Interviewer: The target is the transcriptional activator HlyU from Ruegeria.

Target sequence: MSLFTKLFGGGEKSNPEPVGYKGFDIFPDLIAEGGKYRLSARIEKTIDGDRKTHAVIRADVFESRDQAESFSITKAKQVIDEQGERIFDTVIR

Starting binder: SREEKIEREFERIFDDFLLELERILSDVSASKAELIRAADRALAKAKQKAERLFRKYGMSEGLRRRYKNEIDDAHNYALTQIPEYFKRLQ

Designer: All structures and binding effects here are computed, not measured.

Interviewer: What does F14I+Y77F do to the binder?

Designer: Predicted binding is essentially unchanged, so the starting design remains the baseline. Position 14 makes no lasting contact either way, and F77 rests against the target's I92 as tyrosine does, suggesting the hydroxyl is dispensable.

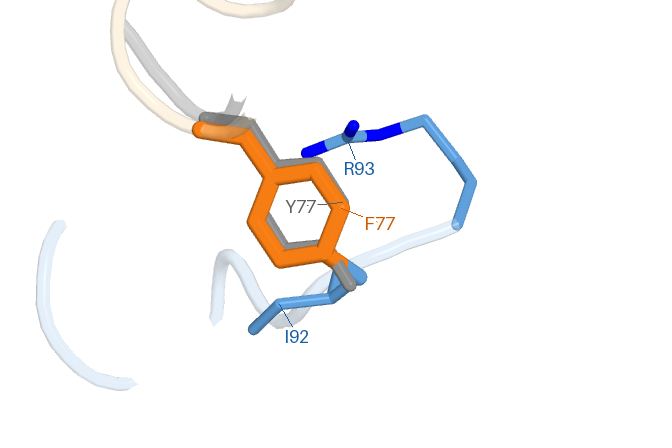
Y77F near target I92 and R93, with the old side chain gray, the new one orange and target residues blue. These views use one predicted model apiece and draw its polar contacts as dashes; the text goes by what most predictions agree on, which may be fewer bonds.

Interviewer: And L18E+N76M+Y77L?

Designer: It comes out behind in the prediction. On binder helix 3, N76 hydrogen-bonds to target R58 and the backbone of A55 and I57. Methionine still packs there but loses those bonds. L77 also lets go of target I92, and the binder shifts.

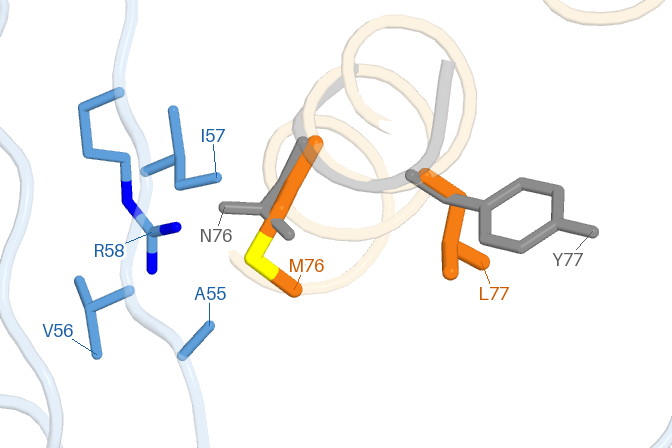
N76M+Y77L near target A55 through R58, with the old binder overlaid on the new pose.

Interviewer: What about I36D+D40I, on helix 2?

Designer: That is expected to hurt badly, leaving no reliable binding arrangement. Isoleucine cannot replace D40's salt bridge to target R38, and an aspartate at 36 apparently does not compensate.

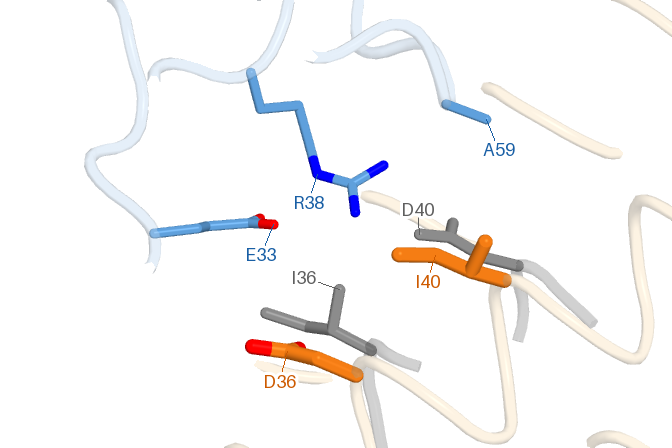
I36D+D40I overlaid on the earlier pose, near target E33, R38 and A59.

Interviewer: How does R65H+E70R fare?

Designer: Predicted binding is improved, and this becomes the baseline. H65 trades a salt bridge with target E82 for a hydrogen bond and packing, while R70 grazes target R93. The more compact histidine may fit E82 better, but either change could be responsible.

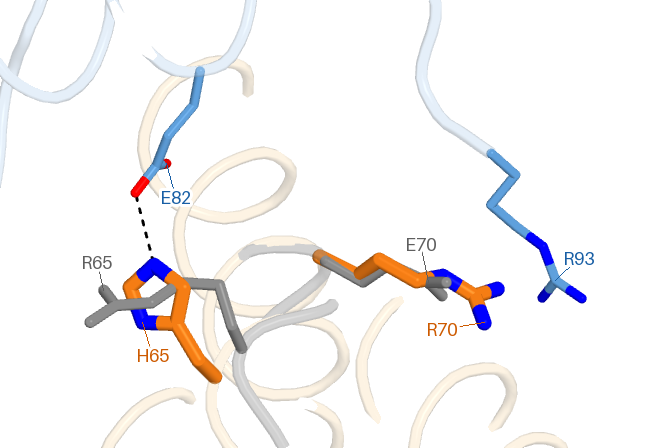
R65H+E70R beside target E82 and R93.

Interviewer: What happens with D40A+N76Y+L89T?

Designer: It is predicted to diminish binding sharply, and the binder cannot be placed with confidence. Alanine removes the charge facing target R38, and tyrosine is probably too bulky for N76's place against the target strand.

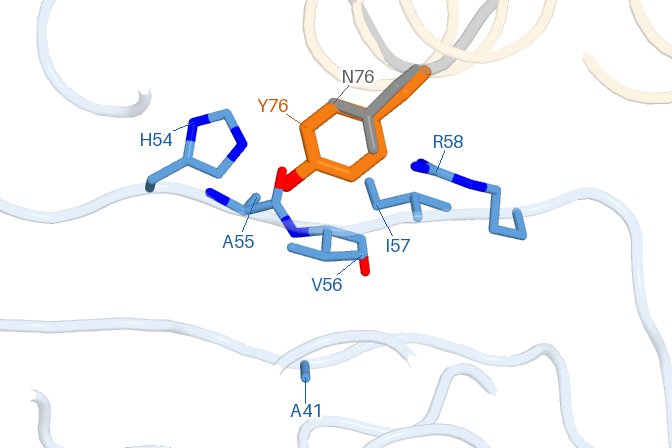
N76Y overlaid on the earlier pose, near target H54 through R58.

Interviewer: And D16A+I36T+R55A?

Designer: Predicted binding stays about level, so none is kept. Binder positions 16 and 55 have no steady partner on the target, and T36, like isoleucine, only brushes target E33 and R38.

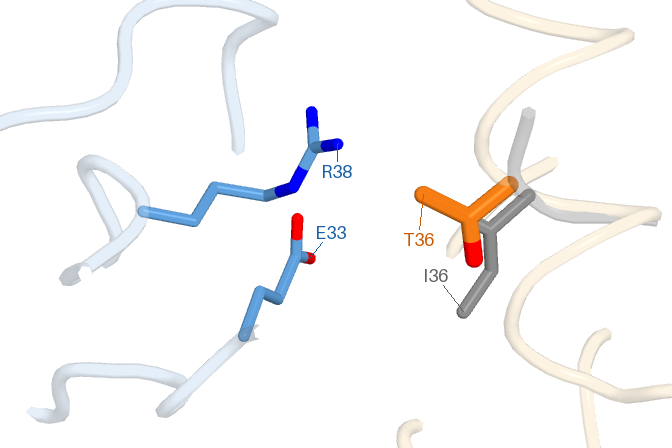
I36T beside target E33 and R38.

Interviewer: What about A74S+N76D+R88G?

Designer: Expected affinity falls steeply, with no trustworthy placement. Aspartate matches asparagine's size but lacks its hydrogen-bond donor, which pairing with the target backbone may need. Serine and glycine could also weaken binder helix 3.

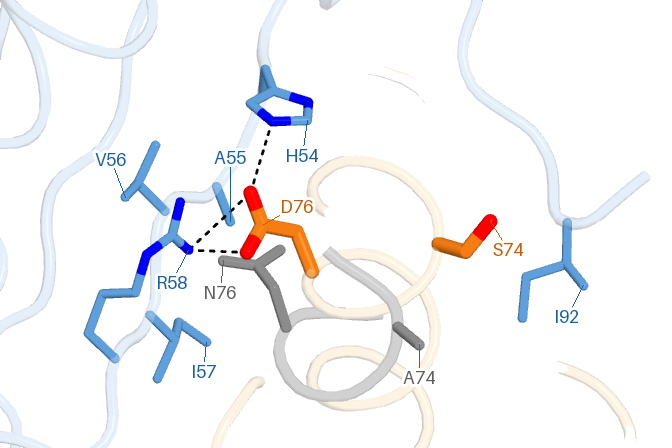
A74S+N76D near target H54 through R58 and I92.

Interviewer: How about D40E+N76F?

Designer: It comes out far behind in the prediction, without a convincing docked position. E40 keeps the charge but lengthens the side chain, while phenylalanine cannot make N76's hydrogen bonds. The latter seems the likelier cause.

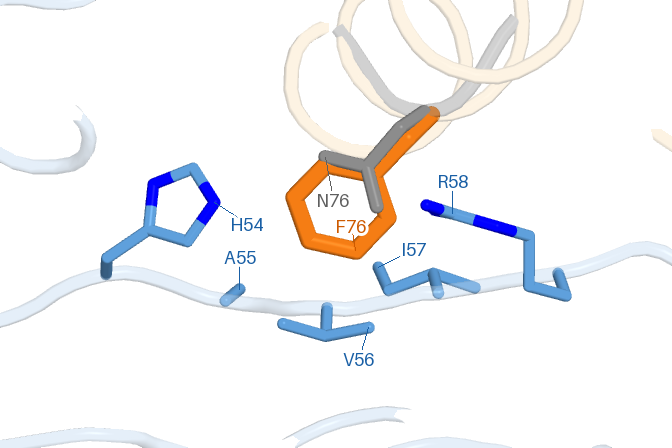
N76F overlaid on the earlier pose, near target H54 through R58.

Interviewer: What does F14I+R70F+Q90V do?

Designer: Predicted binding is greatly reduced, although F70 lies against target I92 and R93. In this baseline, binder F14 leans on R93, and isoleucine loses that contact. This might explain why F14I seemed harmless earlier, when it had no contact to lose, but the other changes may matter too.

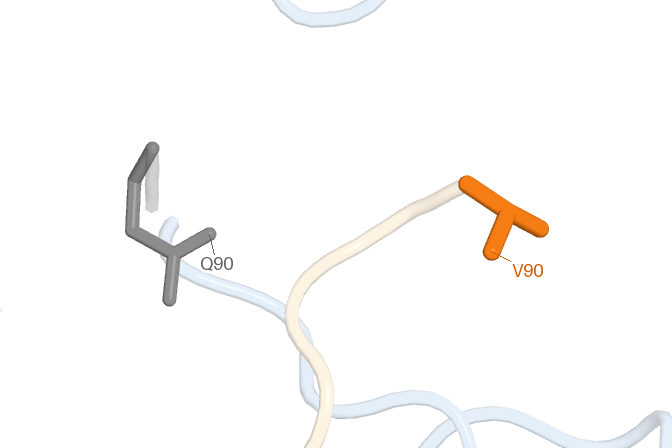
Q90V, with the old binder overlaid on the new pose and no target residue close enough to draw.

Interviewer: And I36Y+L89I?

Designer: That is expected to reduce affinity. Y36 settles against target I31 and R38, but the binder shifts: its N76 stops packing against target V56 and I57, and its D72 against target R58. The larger ring may push the binder out of position.

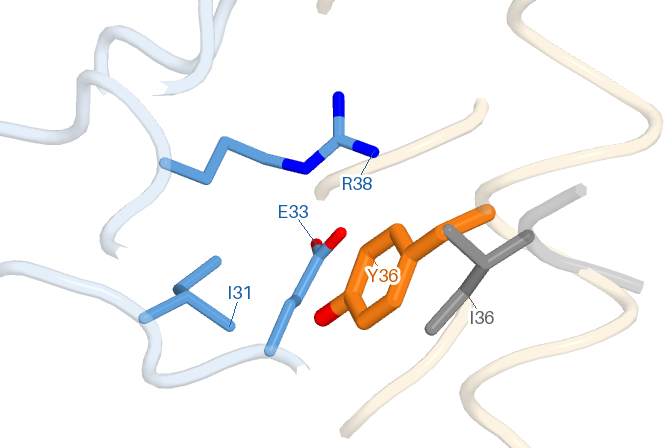
I36Y beside target I31, E33 and R38.

Interviewer: What about A74M+L79D+Q90R?

Designer: It is expected to hurt severely, and no dependable complex emerges. Binder L79 normally nestles against target R38 and I57. Aspartate probably suits that nonpolar packing poorly, even with an arginine nearby.

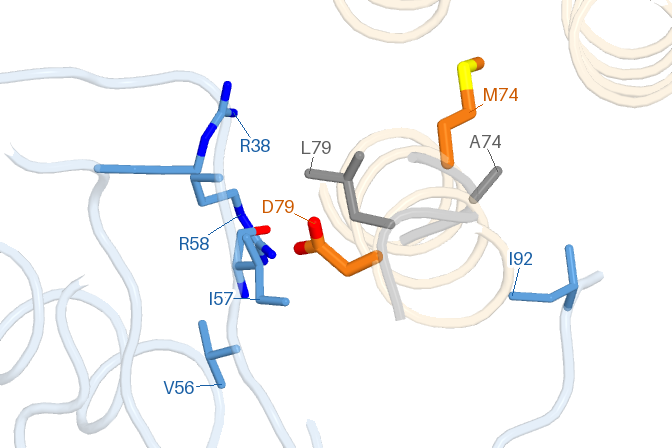
A74M+L79D overlaid on the earlier pose, near target R38, I57 and I92.

Interviewer: How does D72W+N76M do?

Designer: Predicted binding drops sharply, and placement becomes uncertain. Methionine again removes N76's hydrogen bonds, and tryptophan may crowd the spot where binder D72 meets target R58.

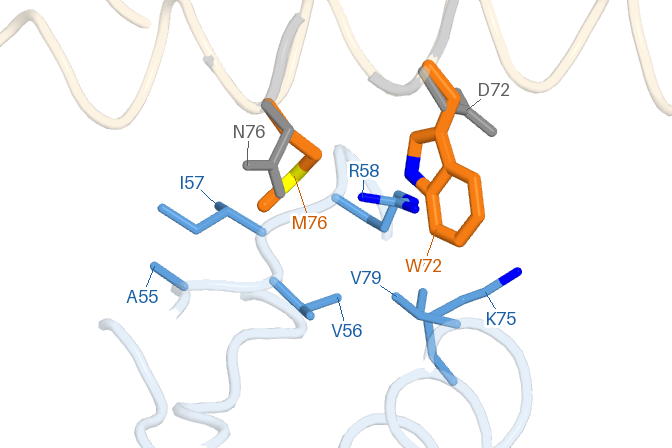
D72W+N76M overlaid on the earlier pose, near target A55 through R58, K75 and V79.

Interviewer: And D15E+H65Y+T80I?

Designer: This variant is predicted to diminish binding. Y65 still touches target E82 but loses histidine's hydrogen bond. That is a plausible cause, since contacts at binder positions 15 and 80 stay as they were.

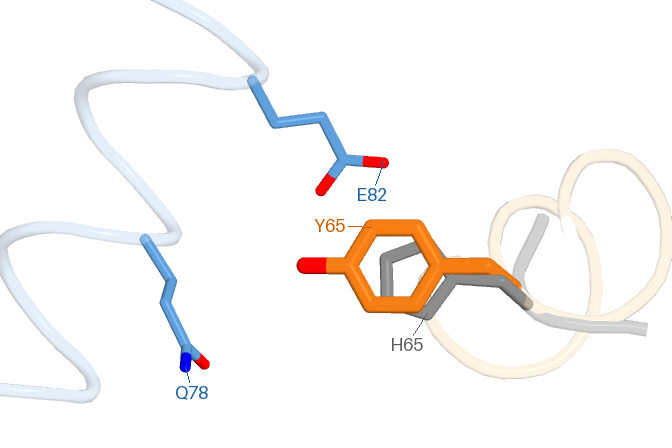
H65Y beside target Q78 and E82.

Interviewer: What happens with S26A+I36T+P83V?

Designer: It is predicted to boost binding greatly, and all three changes join the baseline. The contacts do not explain the gain: A26 has no steady partner, T36 still skims target E33 and R38, and V83 only grazes target I31 and I57. Removing a proline may steady helix 3, and alanine favors helices more than serine does. I36T appeared earlier in a neutral variant, which points toward the other two without isolating either.

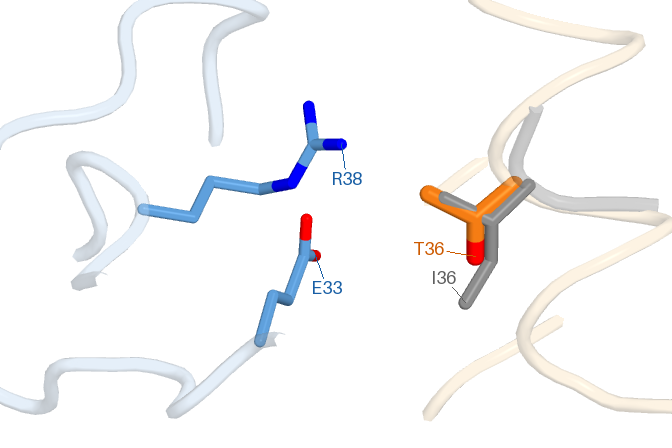
I36T near target E33 and R38.

Interviewer: How about R70E+N76S?

Designer: Predicted binding is reduced. S76 keeps the hydrogen bond to the target's I57 backbone but loses those to A55 and R58, probably because one short hydroxyl cannot span them. Binder D72 gains a salt bridge to target R58, apparently not enough to compensate.

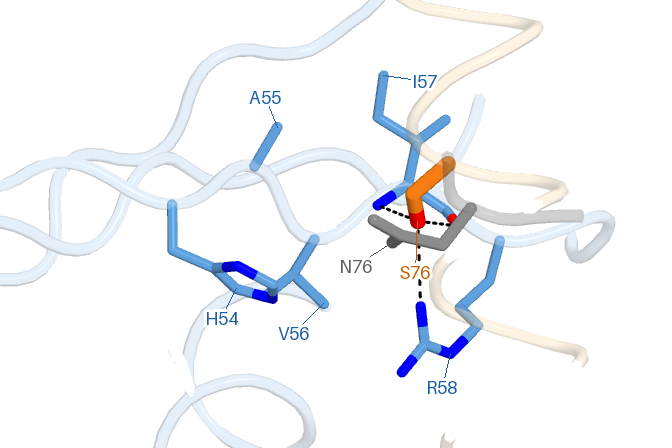
N76S beside target H54 through R58.

Interviewer: And D72T+D73E+L79F?

Designer: It lands far behind in the prediction, with no credible docking. Phenylalanine may overfill leucine's space against target R38 and I57, though the two changes near target R58 could contribute.

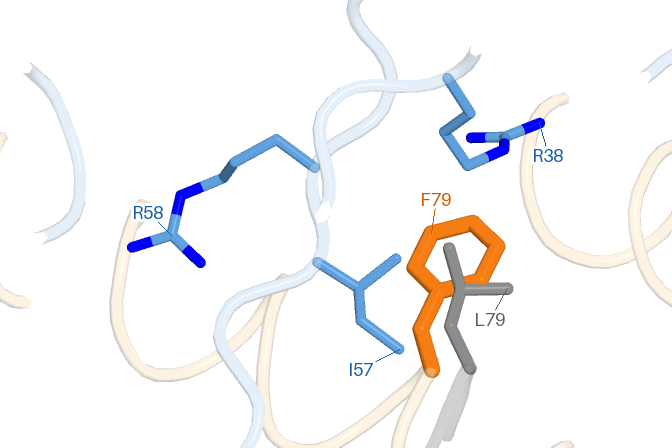
L79F overlaid on the earlier pose, near target R38, I57 and R58.

Interviewer: What does E11Q+N76E do?

Designer: It is expected to reduce affinity greatly. E76 forms a salt bridge with target R58 and keeps the I57 backbone bond, but loses the one to A55. Binder F14 also leaves target R93. An added charge pair seems a poor substitute for an amide that both donates and accepts hydrogen bonds.

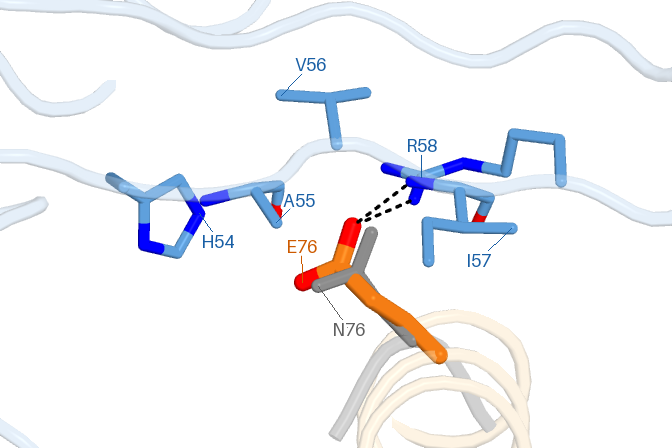
N76E beside target H54 through R58.

Interviewer: What about H65R+N76F?

Designer: Predicted binding is much weaker, with no well-defined complex. Arginine at 65 is compatible with docking in the starting design, so suspicion falls mainly on phenylalanine at 76.

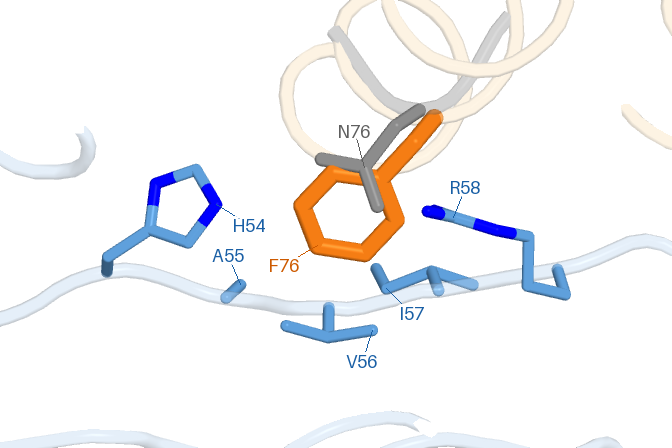
N76F overlaid on the earlier pose, beside target H54 through R58.

Interviewer: And H75R+T80F?

Designer: The pair is expected to hurt greatly, leaving the binder's position unresolved. Binder H75 sits against target R58 and A59, where arginine could meet charge repulsion. F80 may also crowd target A55 and I57.

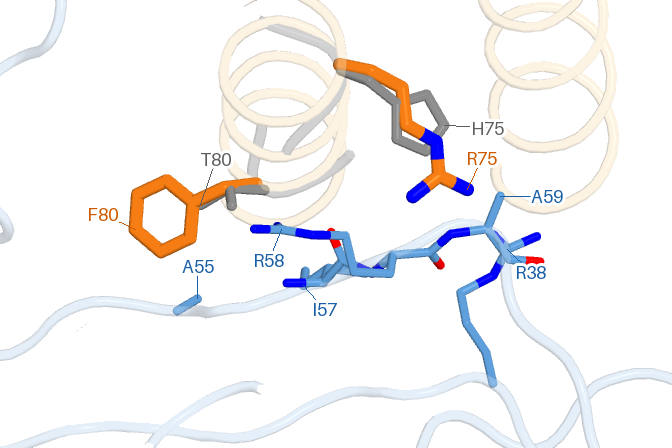
H75R+T80F overlaid on the earlier pose, near target A55, I57, R58 and A59.

Interviewer: Which design is best overall?

Designer: The one carrying S26A+I36T+R65H+E70R+P83V. It comes out far ahead of the start in the prediction, with a confidently modelled interface.

Its sequence: SREEKIEREFERIFDDFLLELERILADVSASKAELTRAADRALAKAKQKAERLFRKYGMSEGLRHRYKNRIDDAHNYALTQIVEYFKRLQ

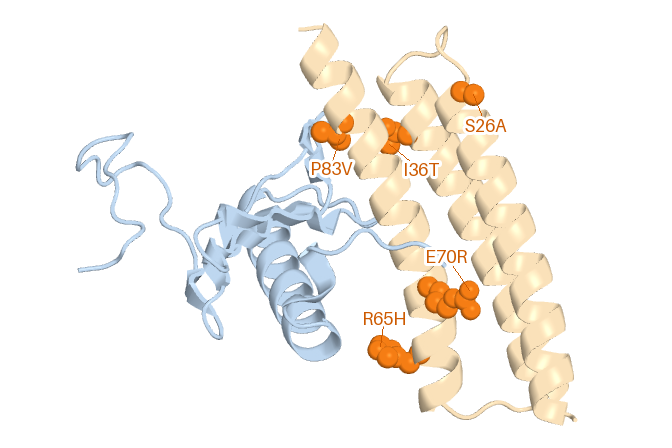
The final complex, with the target pale blue, the binder pale orange and side chains that differ from the start as orange spheres.

Interviewer: So what does this target want from a binder?

Designer: The predictions favor asparagine at binder position 76, hydrogen-bonding to target R58 and the backbone of A55 and I57. Every variant replacing it falls behind, though always alongside other changes.

Around it, they favor an acidic D40 facing target R38, an aliphatic L79 against target R38 and I57, and a compact H75 ring against target R58 and A59. The binder's polar H65 and N69 hydrogen-bond to target E82, and its aromatic F14 rests on target R93.

They also appear to favor keeping proline out of helix 3, and avoiding bulky aromatics at binder positions 36, 72, 76, 79 and 80 or a negative charge at 76 or 79. Here a new contact seldom seems to pay for disturbing the existing hydrogen bonds and packing.